User: The target is a transcription regulator AsnC/Lrp ligand binding domain-containing protein from Nitrososphaerota.

Target sequence: MAEAYVLINCEIGSEEKVIEELKTIDGVNEVHGTFGAYDILAKVESDQVETLRETITWKIRKIGKIRSTLTLMGIEGQS

Starting antibody Fv, with heavy (H:) and light (L:) chains each numbered sequentially: VH: EVQLQQSGPELVKPGASVKMSCKASGYEFTVQPMHWVKQKPGQGLEWIGYIWPIFDKIKYNEKFKGKATLTSDKSSSTAYMELSSLASEDSAVYYCARYELGIGLDYWGQGTLVTVSA VL: NIMMTQSPSSLAVSAGEKVTMSCKSSQSLYDEITEINQLAWYQQKPGQSPKLLIYWASNRYSGVPDRFTGSGSGTDFTLTISSVQAEDLAVYYCHQSYGAMTFGGGTKLEIK

The two are predicted to dock like this:
């Protein structure tokens, strides 16, 4: 199981809709609203790193009202 | 403002265990991983592991598996580390440090001094 | 484990001088997906907790003076202090977060 964490910023007022869309994507297993530098934190899992990249690059980024994302691969101590 | 307040110094005998705390304030405790770092007197920094409360995720440096146990209490925004089977090489200052996602260990506690007297 | 080697282990300079210190990793810290070098620099003044200076090899953390510059990529990284101040007396640690976190052994900076 490969995993990544995606930090997401949205247009103001769109956070709930973006969260609901994220929850519909296969491989997006947890989605949390947050405060601070980012609006949303999502956990993405897949059997293959290439599928993980496809989910992040194509499926997540297709969601309307996303302003920016930051992907964290291999969080410290993760092996 | 972000603050990490660690529990006070510990003087303990070999073979005992100690549990220290790190109380966080000023940010969303569960969102950011909490790391623990060891520093022996006059020596460098050694990573122990982290706990990431929002995902209930814990990772250890292999060297510290079996020695350190990381837990947290989300309701009190407090992270804990327990050190077991203490020996003289465990005498050190132990820091908690918040990992700001995408940046690094940007806030550190003041450290907890553990002294294991032979 | 990724080994981090810092040099020199210590140095002493006069205030106002330029200081350069090296950090080398046993493998590349460049993450091809994020295009980021997972390298940071920390400052630890006597009797204090470490403080974050530089992240992603070259980005200054908030509040860090402009005299601190991080550079390098892959396996070779440098911290430069363009005009050393008395308050820069510290040990400087590099740190990698590409794998299981490791710190370099430190470079001790003293002011003559």
């Amino acid at each position: 199981m490969a995993e990544a964490y995606v930090l997401i910023n949205c247009e103001i007022g769109s956070e709930e809709k973006v969260i609901e869309e994220l929850k519909t994507i296969d491989g997006v297993n947890e989605v949390h609203g947050t405060f601070g530098a980012y609006d949303i934190l999502a956990k993405v899992e897949s059997d293959q790193v290439e599928t993980l990249r496809e989910t992040i690059t194509w499926k997540i980024r297709k969601i309307g009202k996303i302003r920016s994302t930051l992907t964290l691969m291999g969080i410290e101590g993760q092996s | 403002e972000v603050q990490l307040q660690q529990s006070g110094p510990e003087l303990v005998k070999p073979g005992a265990s100690v549990k220290m705390s790190c109380k966080a304030s000023g940010y969303e405790f569960t969102v950011q991983p909490m790391h623990w770092v060891k520093q022996k007197p006059g020596q460098g920094l050694e990573w122990i592991g982290y706990i990431w409360p929002i995902f209930d995720k814990i990772k250890y440096n292999e060297k510290f598996k079996g020695k350190a146990t990381l837990t947290s209490d989300k309701s009190s925004s407090t992270a804990y580390m327990e050190l077991s089977s203490l020996a003289s090489e465990d005498s050190a200052v132990y820091y908690c440090a918040r990992y700001e996602l995408g940046i690094g260990l940007d806030y550190w506690g003041q450290g907890t001094l553990v002294t294991v007297s032979a | 484990n990724i080994m981090m080697t810092q040099s020199p282990s210590s140095l002493a300079v006069s205030a106002g001088e330029k200081v350069t210190m090296s950090c080398k990793s046993s493998q590349s810290l460049y993450d091809e997906i994020t295009e980021i070098n997972q390298l940071a620099w920390y400052q630890q003044k006597p009797g204090q907790s470490p403080k974050l200076l530089i992240y992603w090899a070259s980005n200054r953390y908030s509040g860090v003076p402009d005299r601190f510059t991080g550079s390098g990529s892959g396996t070779d990284f440098t911290l430069t202090i363009s005009s050393v101040q008395a308050e820069d007396l510290a040990v400087y640690y590099c740190h990698q977060s590409y794998g299981a976190m490791t710190f370099g052994g430190g470079t001790k900076l003293e002011i003559k």

The complexes are modelled and the binding outcomes predicted from them, not measured.

What does H:K57E do?

Expert: H:Lys57, in CDR-H2, forms a salt bridge with target Glu3. Reversing its charge is computed to be favorable, and this variant becomes the parent sequence. H:Glu57 pairs with target Lys43 and hydrogen-bonds to Tyr5. It lies near the like-charged Glu3, but H:Lys59 now bridges to that residue, probably easing the repulsion. H:Trp52 also gains contact with target Leu41, while H:Tyr50 loosens from Ile75.

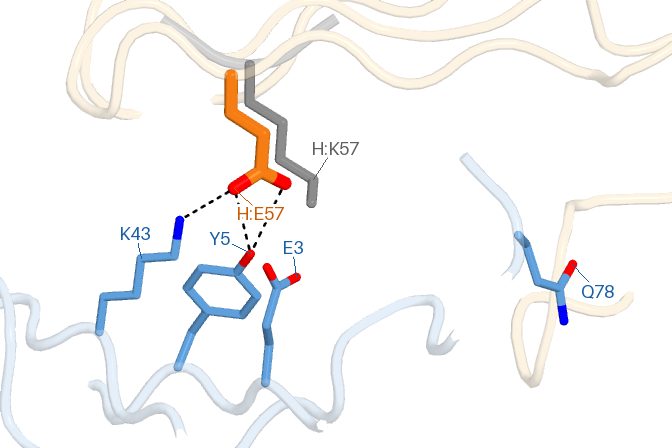
H:K57E with target Glu3, Tyr5 and Lys43, showing the old side chain in gray, the new in orange and target residues in blue. Here and below, any dashes link polar atoms that lie close in one sampled model; the text follows the consensus of the predictions, so the two can differ.

User: What about H:E28D?

Expert: In CDR-H1, H:Glu28 rests against target Phe35 and hydrogen-bonds to its backbone. The predicted effect is neutral, so the parent sequence stays. The shorter aspartate makes no lasting target contact, suggesting that this loop interaction contributes little.

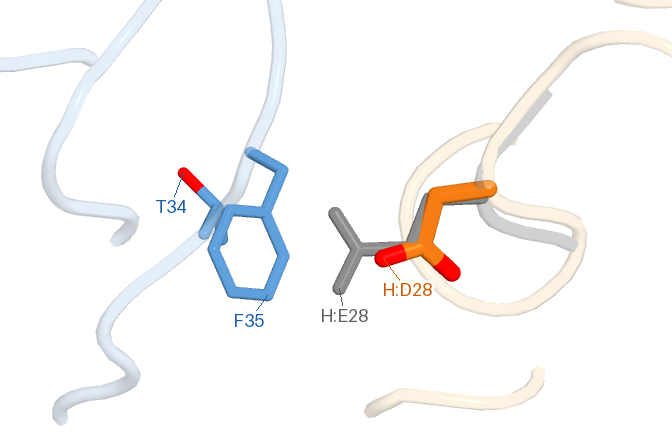
H:E28D beside target Thr34 and Phe35.

User: How does H:F55V fare?

Expert: H:Phe55, in CDR-H2, lies across the target's strands, touching Tyr5, Glu30, His32, Leu41 and Lys43. Valine comes out far behind in the prediction and is dropped. No reliable bound arrangement emerges, so there are no new contacts to read. A small branched side chain probably cannot cover the surface that the ring does.

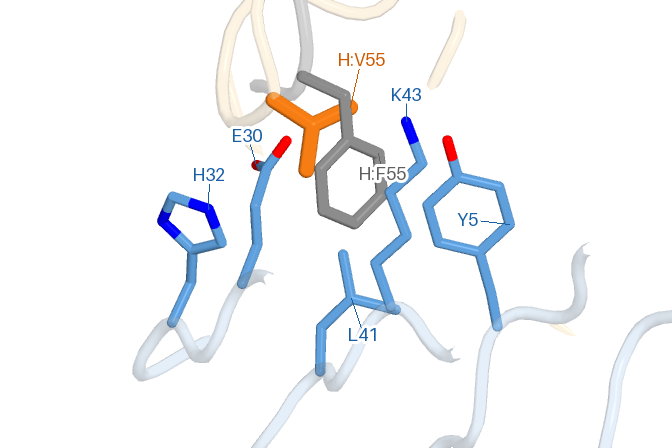
H:F55V among target Tyr5, Glu30, His32, Leu41 and Lys43.

User: And H:V31L/H:F55M?

Expert: H:Val31, in CDR-H1, touches target Thr34, and H:Phe55 covers the strand patch just described. The modelled interface deteriorates sharply, and neither mutation is kept. Both new residues retain their predecessors' partners, and H:Tyr50 regains target Ile75, so the contacts do not explain the loss. Flexible methionine may replace a flat ring poorly, but the leucine could also be responsible.

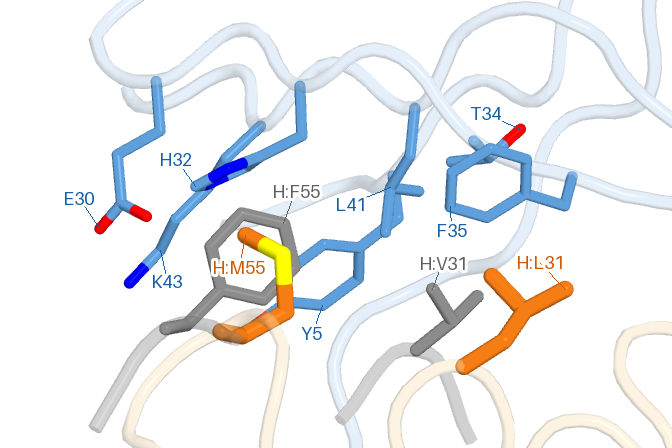
H:V31L/H:F55M with target Tyr5, His32, Thr34 and Leu41.

User: What happens with H:Y50P/H:F55W?

Expert: H:Tyr50, also in CDR-H2, only grazes target Tyr5 and Ile75, while H:Phe55 sits against the strands. The pair is computed to be strongly unfavorable and is discarded. The antibody cannot be placed with confidence. Proline may distort the backbone supporting the loop, or tryptophan may be too bulky; this variant cannot separate the two.

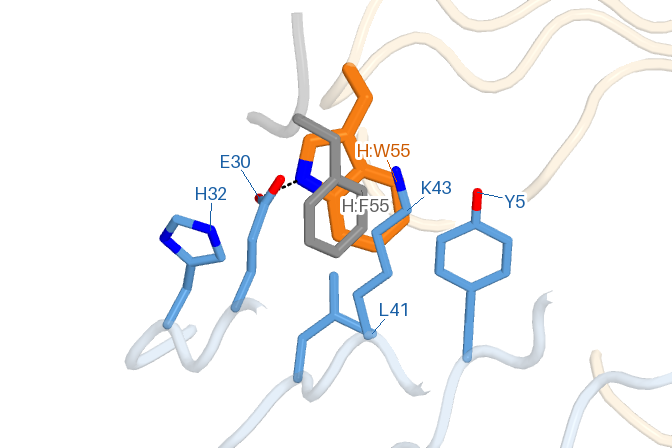
H:F55W with target Tyr5, Glu30, His32, Leu41 and Lys43.

User: What does L:I33V do in the light chain?

Expert: L:Ile33, in CDR-L1, contacts Arg53 on a target helix and Thr71 and Met73 on a strand. The variant comes out level in the prediction and is not adopted. Valine keeps Arg53 and Met73 but loses Thr71, while H:Tyr50 picks up target Ile75. Isoleucine's extra carbon appears dispensable.

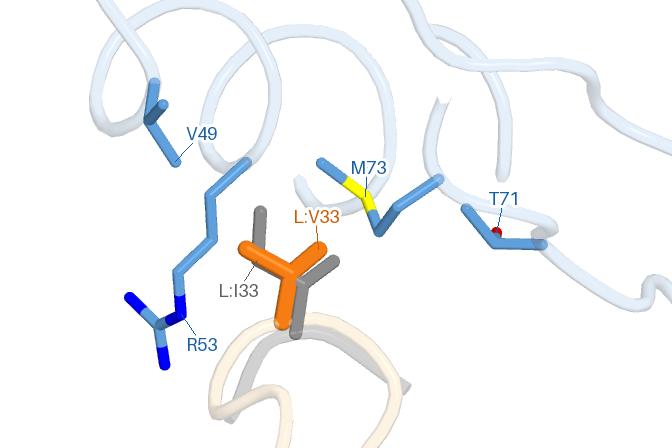
L:I33V near target Val49, Arg53, Thr71 and Met73.

User: How about H:W52L?

Expert: H:Trp52, in CDR-H2, presses against target Tyr5 and Leu41. The predicted effect is strongly negative, so tryptophan stays. The leucine variant has no dependable binding geometry. Hydrophobicity alone seems insufficient here, perhaps because leucine lacks the broad face of the indole ring.

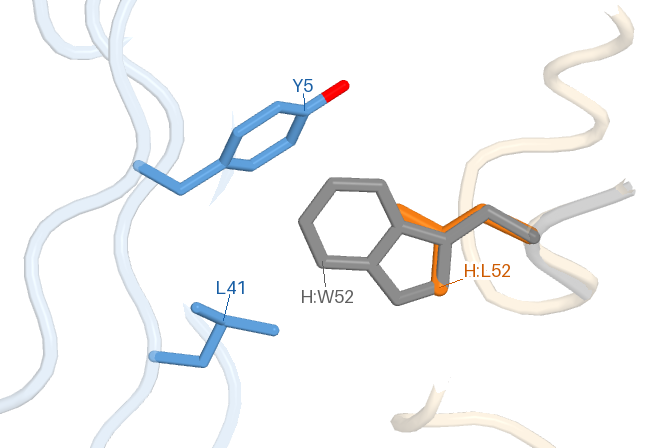
H:W52L beside target Tyr5 and Leu41.

User: And H:F55K?

Expert: The target patch under H:Phe55 includes charged Glu30 and Lys43 alongside Tyr5, His32 and Leu41. Lysine is computed to be highly unfavorable and is rejected. Its contacts are uncertain because the model settles on no convincing complex. Any attraction to Glu30 probably fails to repay losing the ring and burying a charge near Leu41 and Lys43.

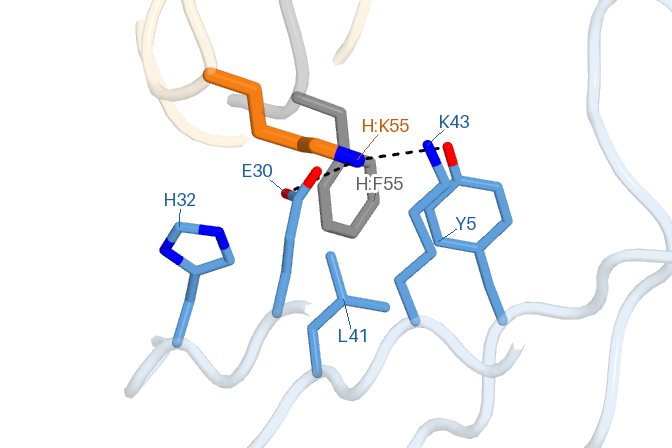
H:F55K among target Tyr5, Glu30, His32, Leu41 and Lys43.

User: What does H:Y50T give?

Expert: H:Tyr50 has only glancing contact with target Tyr5 and Ile75. The modelled interface deteriorates, leaving the parent sequence unchanged. Threonine has no persistent contact with the target. Tyrosine may matter more than its light touch suggests, possibly by supporting neighboring binder side chains.

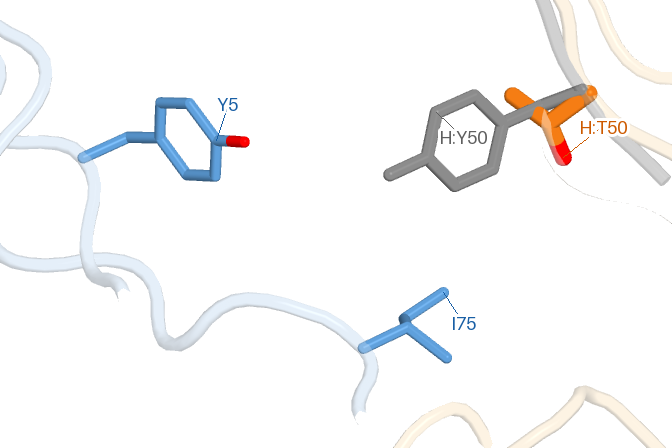
H:Y50T with target Tyr5 and Ile75.

User: What about H:Y50V/L:I36V?

Expert: This changes the same tyrosine together with L:Ile36 of CDR-L1, which brushes target Leu70. The variant comes out behind in the prediction and is set aside. H:Val50 sits against target Ile75, while L:Val36 makes no stable contact. H:Lys59 trades its salt bridge with target Glu3 for contact with Glu76, and L:Thr34 shifts from target Thr71 to Leu72 and Met73. A cost for removing tyrosine would agree with H:Y50T, though either mutation could contribute.

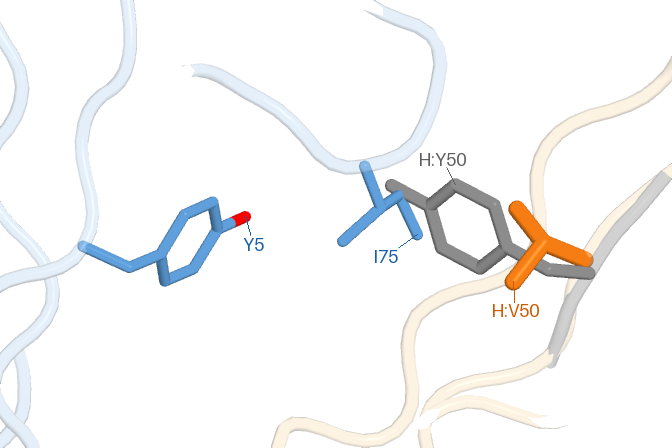
H:Y50V with target Tyr5 and Ile75.

User: How does H:W52F/L:D31Q do?

Expert: H:Trp52 lies against target Tyr5 and Leu41, and L:Asp31, in CDR-L1, just reaches target Met73. The predicted effect is negative, so the pair is not kept. H:Phe52 retains both partners, L:Gln31 and L:Thr34 settle against Met73, and H:Tyr50 gains target Ile75. These added contacts do not account for the decline. The smaller ring may fill its site less well, but this variant alone cannot assign the cause.

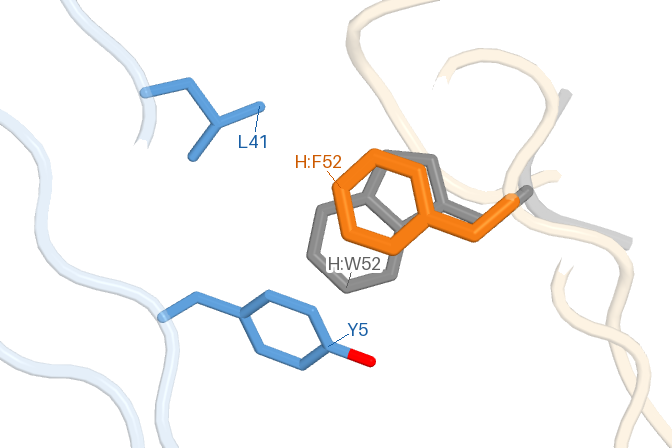
H:W52F beside target Tyr5 and Leu41.

User: And L:D31S?

Expert: L:Asp31 sits at the edge of target Met73. The modelled interface is about as good as before, and the parent sequence stands. Serine likewise only skims Met73, while H:Tyr50 gains target Ile75. Simply removing the charge seems to offer little.

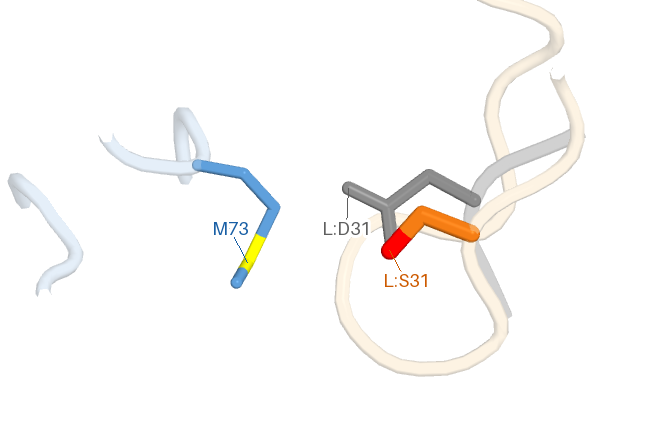
L:D31S next to target Met73.

User: What does L:D31Q do alone?

Expert: It replaces the same aspartate, with its marginal contact to target Met73. The variant comes out ahead in the prediction and becomes the parent sequence, alongside H:K57E. Glutamine lies against Met73, and L:Thr34 now does too. Given the serine result, a longer neutral side chain probably helps by reaching the nonpolar methionine. This also points to H:W52F as the liability in the earlier pair.

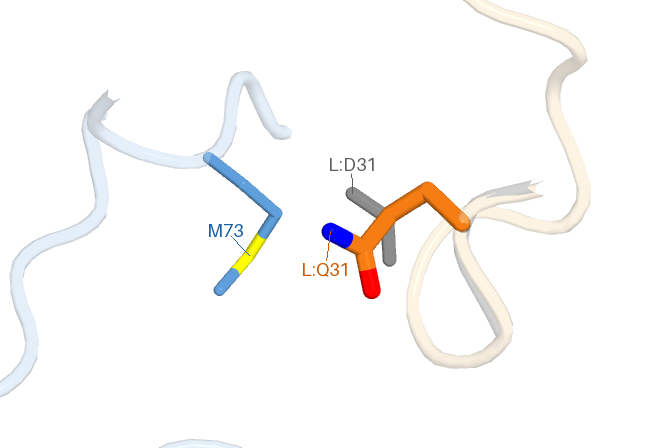
L:D31Q next to target Met73.

User: What about L:A100P?

Expert: L:Ala100, in CDR-L3, lightly touches target Ile75 and Gln78. The mutation is computed to be neutral and is not carried forward. Proline only grazes Ile75, so this peripheral position appears to tolerate the ring without benefiting from it.

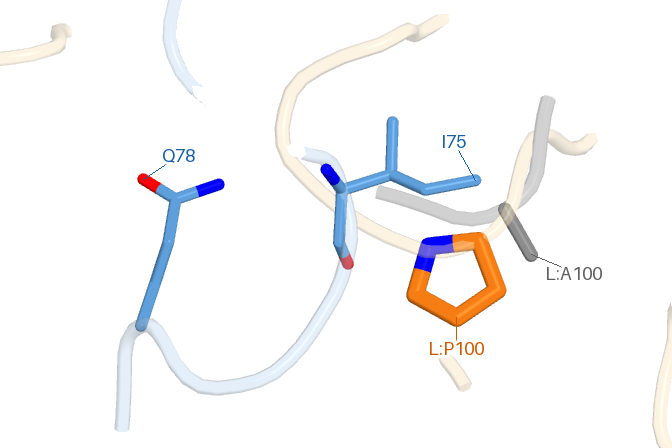
L:A100P near target Ile75 and Gln78.

User: How does H:G102P/L:G99K fare?

Expert: H:Gly102, in CDR-H3, makes faint contact with target Leu7, Leu70 and Leu72, as L:Gly99, in CDR-L3, does with Ile75 and Gln78. The modelled interface improves, and both mutations join the parent sequence. H:Pro102 nestles against Leu7, while L:Lys99 merely brushes Ile75. H:Leu101 loses target Leu72, and H:Lys59 loses a salt bridge that it makes with target Glu76 in the preceding parent. Proline may add nonpolar surface and stiffen the loop, but neither mutation is tested alone, so the credit stays with the pair.

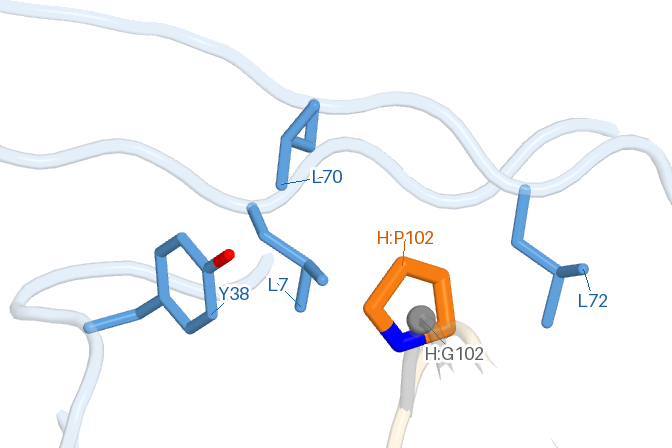
H:G102P among target Leu7, Tyr38, Leu70 and Leu72.

User: And L:S97M?

Expert: L:Ser97, in CDR-L3, scarcely reaches target Ile75. The predicted effect is negative, so serine stays. Methionine only skims target Leu72 and Ile75. Elsewhere, H:Lys59 meets target Gly77, H:Tyr60 contacts Gln78 and forms a backbone hydrogen bond with it, and L:Thr34 loses target Met73. The larger side chain may shift the interface without finding a snug fit itself.

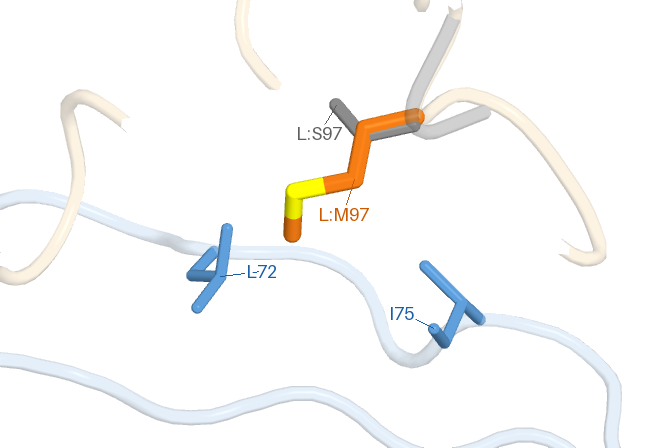
L:S97M near target Leu72 and Ile75.

User: Which design is best overall, and what does this target want from a binder?

Expert: The best is H:K57E/H:G102P/L:D31Q/L:G99K, which comes out far ahead of the starting antibody in the prediction and has a confidently modelled interface.

Final sequence: VH: EVQLQQSGPELVKPGASVKMSCKASGYEFTVQPMHWVKQKPGQGLEWIGYIWPIFDEIKYNEKFKGKATLTSDKSSSTAYMELSSLASEDSAVYYCARYELPIGLDYWGQGTLVTVSA VL: NIMMTQSPSSLAVSAGEKVTMSCKSSQSLYQEITEINQLAWYQQKPGQSPKLLIYWASNRYSGVPDRFTGSGSGTDFTLTISSVQAEDLAVYYCHQSYKAMTFGGGTKLEIK

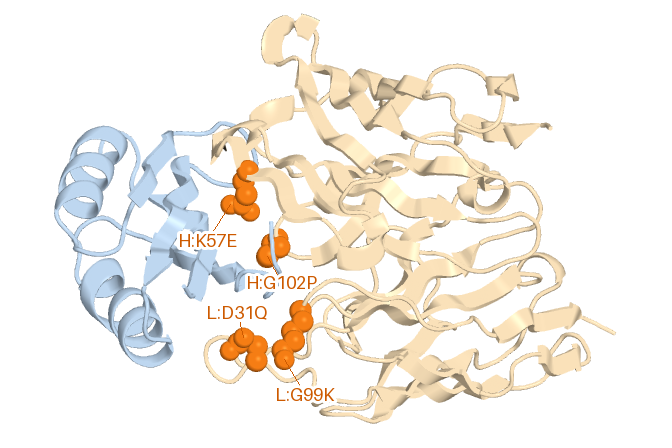
The whole final complex, with the target in pale blue, the binder in pale orange and side chains that differ from the start as orange spheres.

The predictions favor an aromatic CDR-H2 against the target's strands, with phenylalanine at H:55 and tryptophan at H:52 covering the area around target Tyr5 and Leu41, and tyrosine at H:50 beside Ile75. Next to these rings they favor complementary charges, with H:Glu57 facing target Lys43 and H:Lys59 facing Glu3.

In CDR-L1, the preference is for a neutral side chain long enough to reach target Met73, as L:Gln31 does. In CDR-H3, nonpolar H:Leu101 and H:Pro102 meet target Leu7, although the proline's predicted benefit is seen only together with L:Lys99.

The predictions argue against replacing H:Phe55, shrinking H:Trp52 or H:Tyr50, and placing methionine at L:97. They tolerate aspartate at H:28, valine at L:33 and proline at L:100 without rewarding them. Several variants gain contacts and still fall behind, so the fit of each side chain appears to matter more than how many target residues it touches.